The antibody's variable domains covered a patch of short helices and connecting loops on a carrier domain-containing protein from Streptomycetaceae, where aromatic and other nonpolar side chains lay among acidic and polar ones. Every structure and every effect on binding described here was predicted by computation, not measured.

The target sequence was: MTPRRRATPEESMHSSRIRTHAQAVWAKVLSTDVDDTTDFFESGGHSFAAMRITVLLDEALQTRTETQLLFDYPLFADYVAALTTSLDAPSLDPADRPQQ

The starting heavy and light chains were: VH: QVQLQQSDAELVKPGASVKISCKASGYTFTLLNIHWVKQKPEQGLEWIGYILPRNGKTKYNEKFKGKATLTADKSSSTAYMQLNSLTSEDSAVYFCKMRMVGYWGQGTTLTVSS VL: DIVMTQSQKFMSTSLGNRVSVTCKASQNIFNAVAWFQQKPGQSPKTLIYSASKRLSGVPDRFTGSGSGTDFTLTINNVQSEDLAEYFCQQYSNGVPTFGGGTKLEIK

Predicted structure:
């Protein structure tokens, strides 16, 4: 059995912190409870709401992210996973990144 | 470089089914939605739906529910669209596309003719 | 559905000129607009997203502008390779819809 690299305690707290902030911001902007099955568009999300979420979350996490991420991952669980990956990987030139 | 290579043109009879493939390379297949778009010269472009290969989740344009079925095979980095109960109205060029606004495949021409 | 209207189906211009292709949304979509170029017999190529952001590799003579309901793709210093059809697309509500297209000719 090939051992799977397990998350360190610091990595687990980092991901949990990102999810906690994302959940609060989505819930505030969409005016609804948010869990792993919440879809941004089905919850009344639209382009202005996506920008509001991104701005508030960038402030909370002290980072800069692209609003396009939310359009590519409208399911909350997928968005959190993509956001976590984006924040853990430094910017690369456009040829190396899966983005628009 | 990102590439989406689609399967060859199809000529089929009404009532048949067809499965169009879209093989991805140059990026991590499981990370990004694959969208499908129908183009007819007089009717323009219509979005069919998307699939996220990571978990197989799909979303469909209501117009295409029951007509189109989207699947993905992670092991081959290939997305598929099956079209059922074909009629002449299904004759079009079908594109796969990476992300909501991203790279396009070369297109697959479907001709439904008796 | 959000309707995207490109009122000009055909446009003619000359090499080196500036041309503007317009697109109107049936409701406020903020900036969730993309522009595509499609040359005859080819697949579309994404030029602009978020109303004004160029995709990597797109020449800077292509610029996008607008917000709300009225959007413009401007092509400065038109080149012979710009002969194509141009489409707008909205993606504000997760159900993308496309404009009818504008065919650009160079006389």
């Amino acid at each position: 059995m090939t051992p799977r690299r397990r998350a360190t305690p610091e990595e687990s707290m980092h991901s949990s912190r990102i999810r906690t902030h994302a959940q609060a911001v989505w819930a505030k902007v969409l005016s609804t409870d948010v869990d792993d099955t919440t879809d941004f568009f089905e919850s009344g999300g639209h382009s202005f709401a996506a920008m509001r979420i991104t701005v508030l979350l960038d402030e909370a996490l002290q980072t800069r992210t692209e609003t396009q991420l939310l359009f590519d991952y409208p399911l909350f669980a997928d968005y959190v996973a993509a956001l976590t990956t984006s924040l853990d990987a430094p910017s690369l030139d456009p040829a190396d990144r899966p983005q628009q | 470089q990102v590439q989406l290579q689609q399967s060859d043109a199809e000529l089929v009879k009404p009532g048949a089914s067809v499965k169009i493939s879209c093989k991805a390379s140059g990026y991590t297949f499981t990370l990004l939605n694959i969208h499908w778009v129908k183009q007819k010269p007089e009717q323009g472009l219509e979005w069919i739906g998307y699939i996220l290969p990571r978990n197989g989740k799909t979303k469909y344009n209501e117009k295409f529910k029951g007509k189109a079925t989207l699947t993905a095979d992670k092991s081959s980095s290939t997305a598929y669209m099956q079209l059922n109960s074909l009629t002449s109205e299904d004759s079009a060029v079908y594109f796969c596309k990476m992300r909501m606004v991203g790279y396009w495949g070369q297109g697959t021409t479907l001709t439904v003719s008796s | 559905d959000i309707v995207m209207t490109q009122s000009q189906k055909f446009m003619s211009t000359s090499l080196g000129n500036r041309v503007s292709v317009t697109c109107k949304a049936s409701q406020n979509i903020f900036n969730a607009v993309a522009w595509f170029q499609q040359k005859p017999g080819q697949s579309p190529k994404t030029l602009i997203y978020s109303a004004s952001k160029r995709l990597s590799g797109v020449p800077d003579r292509f610029t996008g502008s607008g917000s709300g309901t009225d959007f413009t793709l401007t092509i400065n210093n038109v080149q012979s390779e710009d002969l194509a059809e141009y489409f707008c697309q909205q993606y504000s509500n997760g159900v993308p819809t496309f404009g009818g297209g504008t065919k650009l000719e160079i006389k």

Residues were numbered sequentially along each chain, without an antibody numbering scheme. At the outset, the heavy chain faced the target's Asp72, Tyr73 and Asp78, while the light chain covered its Ser47, Phe48, Met51, Gln68 and Phe71. Each mutant was compared with the parent sequence, meaning the best design up to that point.

The first mutant, light-chain p.Ala32Glu in CDR-L1, came out far behind in the prediction. The alanine had only grazed the target's Ser47 and Phe71, and with glutamate the complex could not be modelled confidently. A larger, charged side chain probably fitted poorly beside that aromatic ring. The swap was dropped.

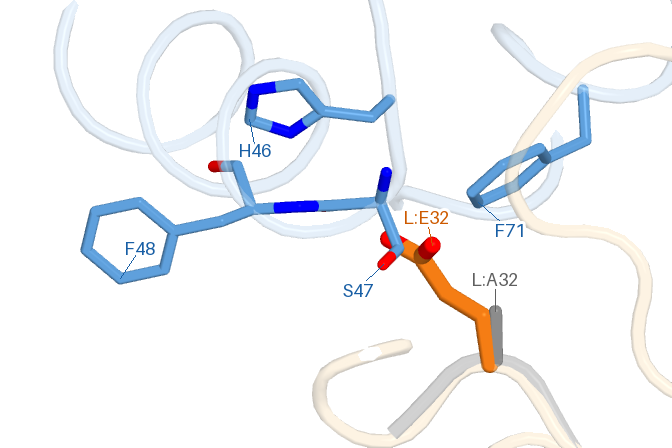
Light-chain p.Ala32Glu is overlaid on the parent's pose near target Ser47 and Phe71, with the old side chain gray, the new one orange and target residues blue. These views use one predicted model apiece and draw its polar contacts as dashes; the discussion ignores those that don't recur across predictions.

Pairing heavy-chain p.Tyr50Lys in CDR-H2 with light-chain p.Tyr49Phe in the framework put the next mutant far behind as well. The heavy-chain tyrosine had brushed the target's Pro74, and the light-chain one had rested against its Gln68. One swap traded a ring for a charge and the other removed a hydroxyl, but the lack of a reliable pose could not be assigned to either alone. Neither was kept.

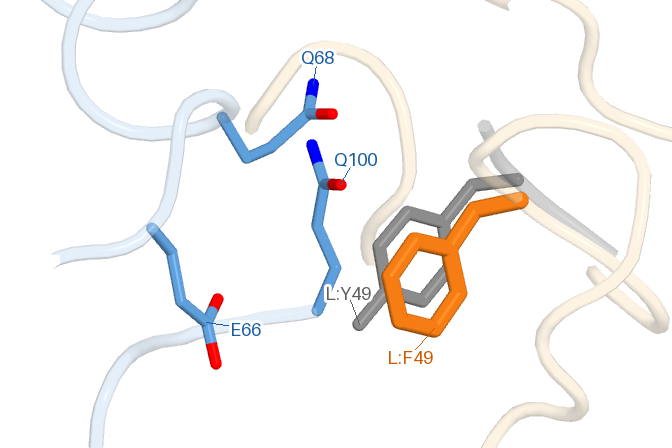
Light-chain p.Tyr49Phe is overlaid on the parent's pose, with target Glu66, Gln68 and Gln100.

Light-chain p.Leu55Pro in CDR-L2 and p.Asn93Gly in CDR-L3 together came out behind and were discarded. The pose shifted, and the faint contact at position 55 moved from the target's Gln100 to its Asp93. Glycine skimmed the target's Phe41, as the asparagine had, and also its Gly45, while light-chain Tyr49 gained packing against target Pro94. These contacts did not explain the setback, though both swaps altered backbone flexibility.

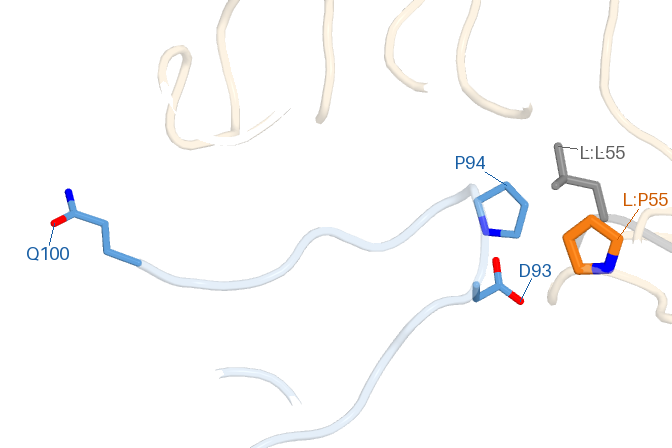
Light-chain p.Leu55Pro is shown with target Asp93, Pro94 and Gln100.

With light-chain p.Ser92Gly, in CDR-L3, the prediction fell far behind. The serine had hydrogen-bonded to the target's Ser47, including a link between the two backbones, and the mutant had no dependable pose. Glycine removed the hydroxyl and may also have loosened the loop that presented this backbone. Serine stayed.

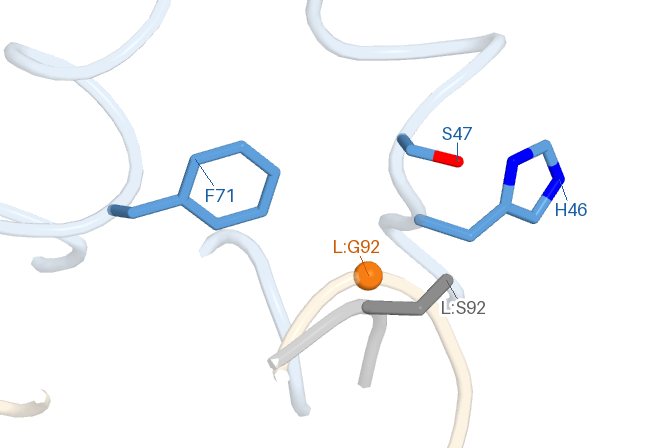
Light-chain p.Ser92Gly is shown with target His46, Ser47 and Phe71.

Heavy-chain p.Lys57Glu, a charge reversal in CDR-H2, finished far behind the parent sequence. The lysine had made only glancing contact with the target's Leu75, yet its replacement left the binding geometry uncertain. Repulsion from this acidic part of the target, which included Asp78, was a plausible cause, and the swap was not retained.

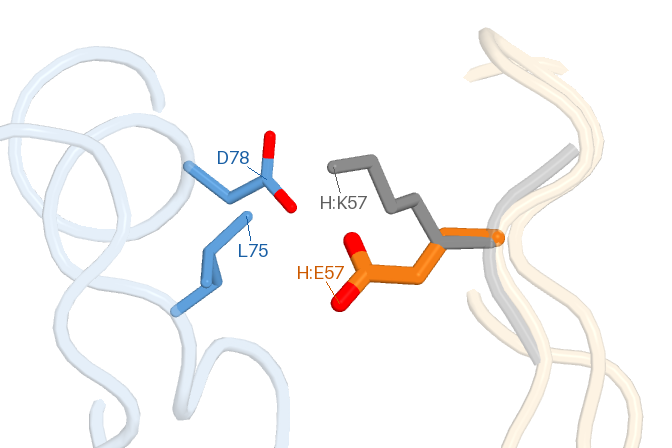
Heavy-chain p.Lys57Glu is overlaid on the parent's pose, with target Leu75 and Asp78.

The mutant combining heavy-chain p.Asn33Arg in CDR-H1 and p.Asn55Arg in CDR-H2 also came out far behind. Asn33 had hydrogen-bonded to the backbone of the target's Asp72, and Asn55 to its Asp78. No convincing complex emerged with the arginines. Their charge should have suited the acidic surface, so their length may have been the difficulty, although either swap could have been responsible. Both asparagines were restored.

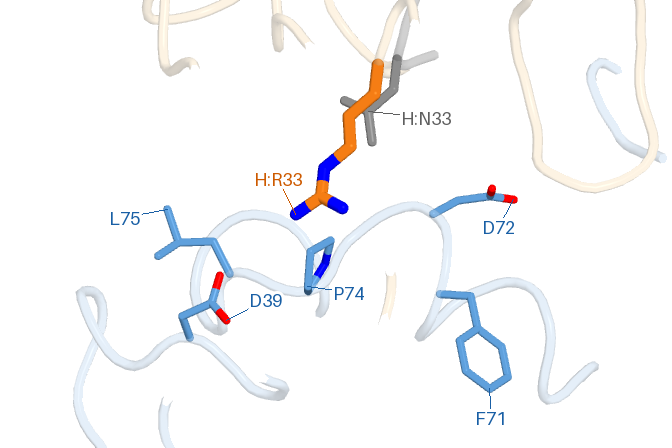
Heavy-chain p.Asn33Arg is overlaid on the parent's pose near target Phe71, Asp72 and Pro74.

Heavy-chain p.Asn55His came out ahead in the prediction. In a shifted pose, the histidine preserved the asparagine's hydrogen bond to the target's Asp78 and added packing against its Leu75. An imidazole offers both polar nitrogens and a flat face, which apparently suited a spot where an acid lay beside a leucine. This mutant became the parent sequence.

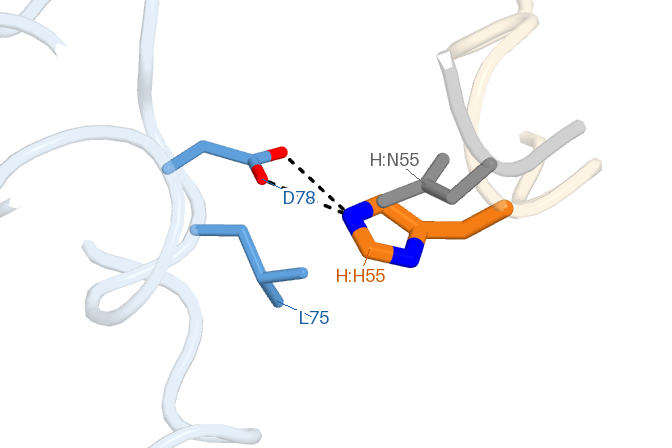
Heavy-chain p.Asn55His is shown with target Leu75 and Asp78.

Adding heavy-chain p.Tyr50Phe and, in CDR-H3, p.Val101His left the design far behind its new parent. Tyr50 had lightly touched the target's Asp39 and Pro74, and Val101 its Gln68; the mutant could not be placed with confidence. The missing hydroxyl near an aspartate or the added bulk in CDR-H3 might have been to blame. Both swaps were abandoned.

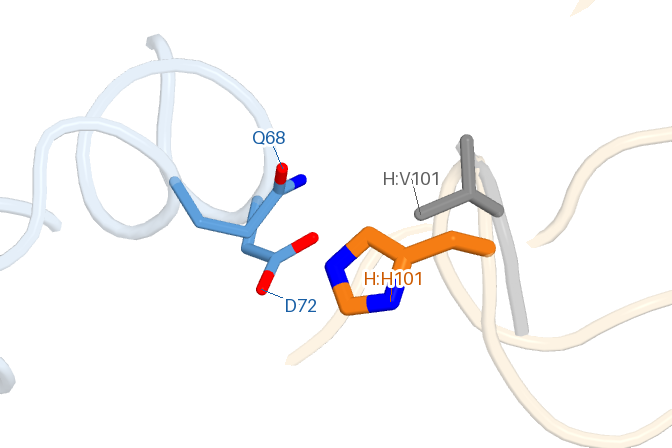
Heavy-chain p.Val101His is shown with target Gln68 and Asp72.

Light-chain p.Tyr91Lys, in CDR-L3, landed far behind and was rejected. The tyrosine had hydrogen-bonded to the target's Gln68 while packing against both that residue and Phe71. Lysine gave no trustworthy pose, perhaps because a flexible, charged chain could not replace a broad ring on this partly nonpolar surface.

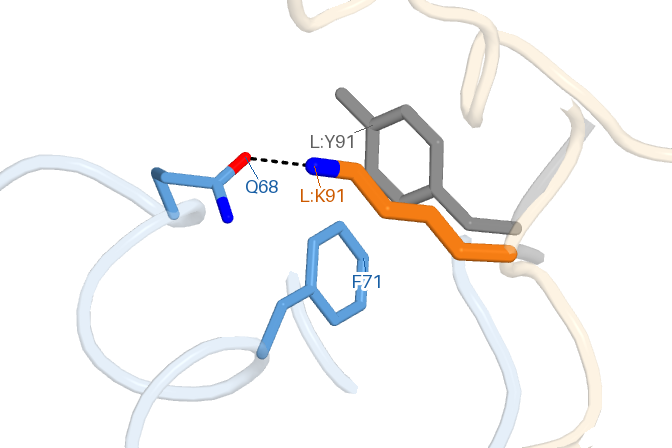
Light-chain p.Tyr91Lys is shown with target Gln68 and Phe71.

The prediction placed heavy-chain p.Met100Ser, in CDR-H3, behind the parent sequence. Methionine had lain against the target's Phe41, whereas serine merely grazed its Gln68 and Asp72. The short polar side chain seemed unable to supply the nonpolar contact, so methionine remained.

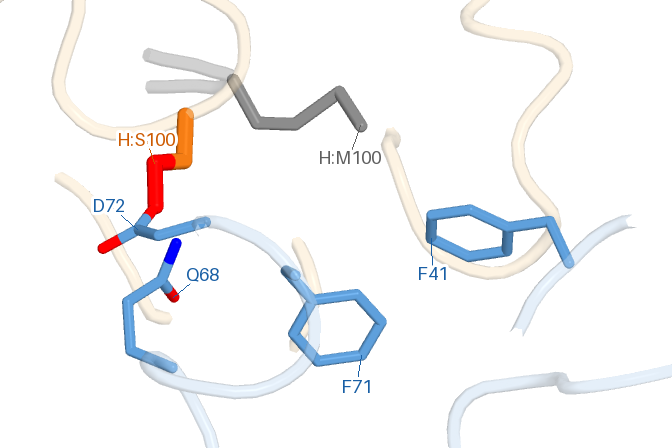
Heavy-chain p.Met100Ser is shown with target Phe41, Gln68, Phe71 and Asp72.

Light-chain p.Tyr91Leu came out far behind. The tyrosine's contacts with target Gln68 and Phe71 gave way to a complex too uncertain to interpret. Leucine was nonpolar but had neither a ring nor a hydroxyl, which suggested that hydrophobicity alone was insufficient here. It was set aside.

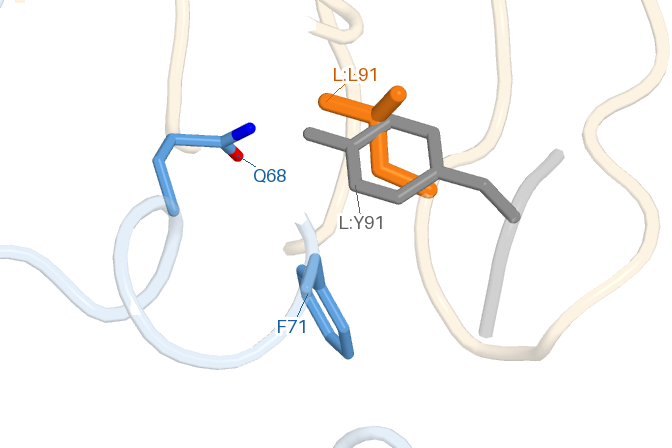
Light-chain p.Tyr91Leu is shown with target Gln68 and Phe71.

Light-chain p.Pro96Ala, also in CDR-L3, ran about level with the parent sequence. Neither residue made a persistent contact with the target, and the loop evidently tolerated losing the proline's constraint. The parent was left unchanged.

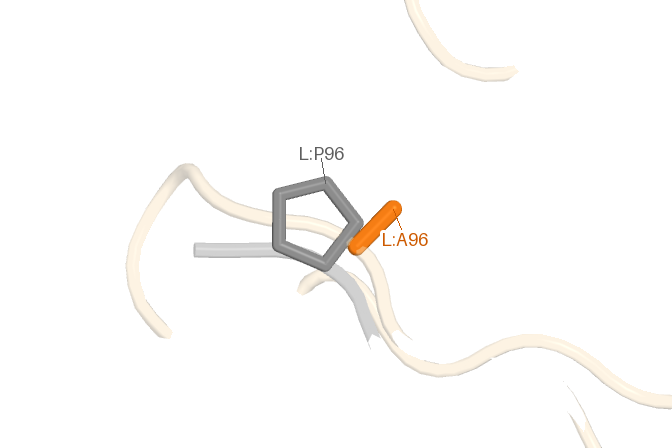
Light-chain p.Pro96Ala is shown, with no target residue close enough to draw.

For light-chain p.Tyr91Ser, the predicted result was far behind the parent. Serine lost the tyrosine's hold on the target's Gln68 and only brushed its Phe41 and Phe71. As the pose moved, light-chain Ala32 packed against target Phe71 and light-chain Tyr49 against target Glu66. However, light-chain Ser50 lost its hydrogen bond to target Gln68, and light-chain Ser92 lost hydrogen bonds to target Ser47. Taken with lysine and leucine, this implied that the site needed the ring and the reach it gave the hydroxyl. Tyrosine was retained.

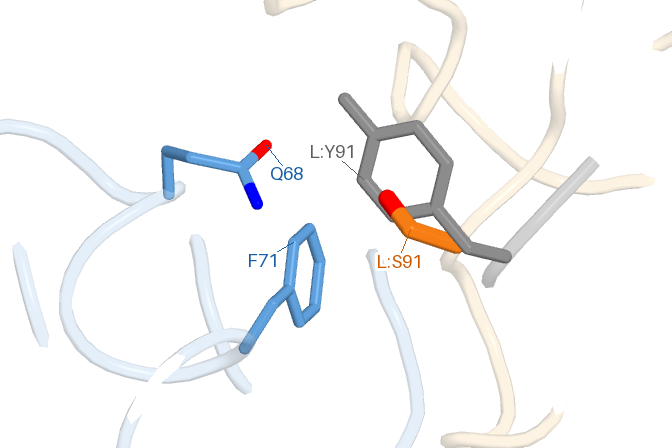
Light-chain p.Tyr91Ser is shown with target Gln68 and Phe71.

Heavy-chain p.Phe29Ser, in CDR-H1, moved ahead in the prediction and was carried forward. Neither side chain steadily touched the target, but the pose changed. Heavy-chain Tyr50 and Lys59 now packed against the target's Phe41, and heavy-chain Leu52 against its Pro74. Meanwhile, heavy-chain His55 gave up its hydrogen bond to target Asp78, and light-chain Ser92 lost part of its hydrogen bonding to target Ser47. The benefit was presumably indirect: removing a bulky ring may have let the loops resettle, with better packing outweighing the lost bonds.

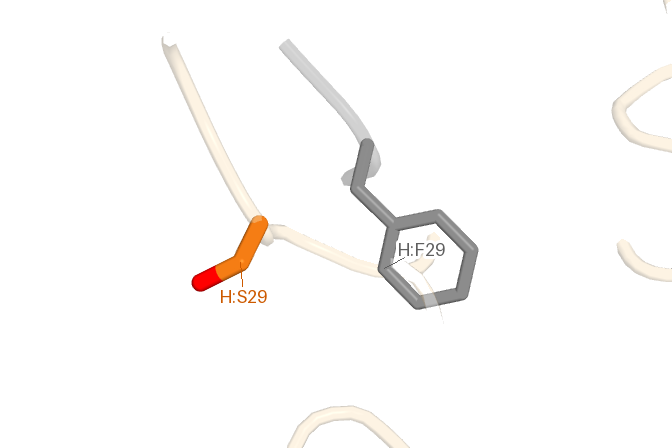
Heavy-chain p.Phe29Ser is shown, with no target residue near enough to draw.

Light-chain p.Phe30Leu in CDR-L1 and p.Leu55Tyr in CDR-L2 jointly came out ahead, giving a new parent sequence. Leu30 covered the target's Ser47, Phe48 and Met51 just as phenylalanine had, and light-chain Asn28 gained packing against target Phe48. Position 55 had no lasting target contact before or after. The smaller leucine may have let its loop sit closer, but the two swaps' contributions could not be separated.

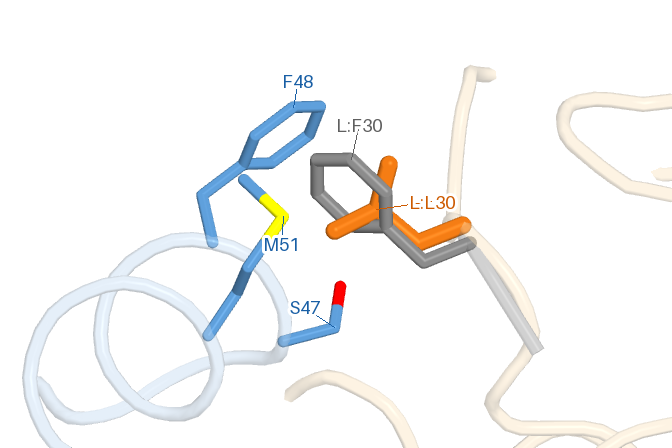
Light-chain p.Phe30Leu is shown with target Ser47, Phe48 and Met51.

Heavy-chain p.His55Trp came out roughly even with that parent. Histidine had by then been packing against the target's Thr37 and Leu75; tryptophan did the same and added a hydrogen bond to the backbone of target Asp36. The site seemed to accept either ring, and the extra bond brought no clear predicted advantage, so histidine stayed.

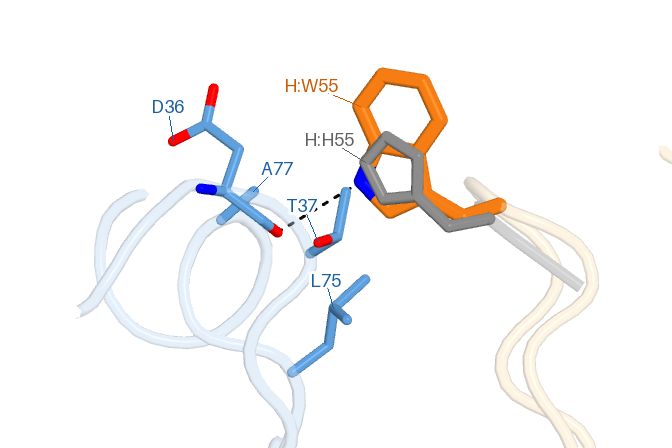
Heavy-chain p.His55Trp is shown with target Asp36, Thr37, Leu75 and Ala77.

The best design overall carried heavy-chain p.Phe29Ser and p.Asn55His with light-chain p.Phe30Leu and p.Leu55Tyr. It finished far ahead of the start in the prediction, with a confidently modelled interface.

Its sequences were: VH: QVQLQQSDAELVKPGASVKISCKASGYTSTLLNIHWVKQKPEQGLEWIGYILPRHGKTKYNEKFKGKATLTADKSSSTAYMQLNSLTSEDSAVYFCKMRMVGYWGQGTTLTVSS VL: DIVMTQSQKFMSTSLGNRVSVTCKASQNILNAVAWFQQKPGQSPKTLIYSASKRYSGVPDRFTGSGSGTDFTLTINNVQSEDLAEYFCQQYSNGVPTFGGGTKLEIK

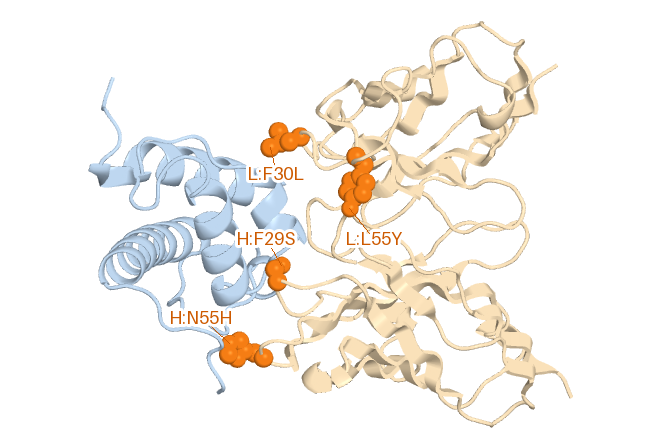
The final complex is shown with the target pale blue, the binder pale orange and side chains that differ from the start as orange spheres.

On the light chain, the predictions favored tyrosine at 91 against the target's Gln68 and Phe71, supported by Tyr49 and Ser50 at that glutamine. They also favored serine at 92, whose backbone, like that of Ile29, bonded to target Ser47, and a nonpolar residue at 30 over target Phe48 and Met51.

On the heavy chain, they favored methionine at 100 against target Phe41, a small residue at 29, and a ring with a hydrogen-bond donor at 55 beside target Leu75. In the final model, heavy-chain Asn33 and the CDR-H3 backbone bonded to target Asp72, and heavy-chain Tyr50 to target Asp39. Heavy-chain Arg54 and Lys57 formed salt bridges with target Asp78 and Glu42, respectively.

The predictions argued against glutamate at light-chain 32 or heavy-chain 57, glycine at light-chain 92, serine at heavy-chain 100, the paired arginines at heavy-chain 33 and 55, and every replacement tried for light-chain Tyr91.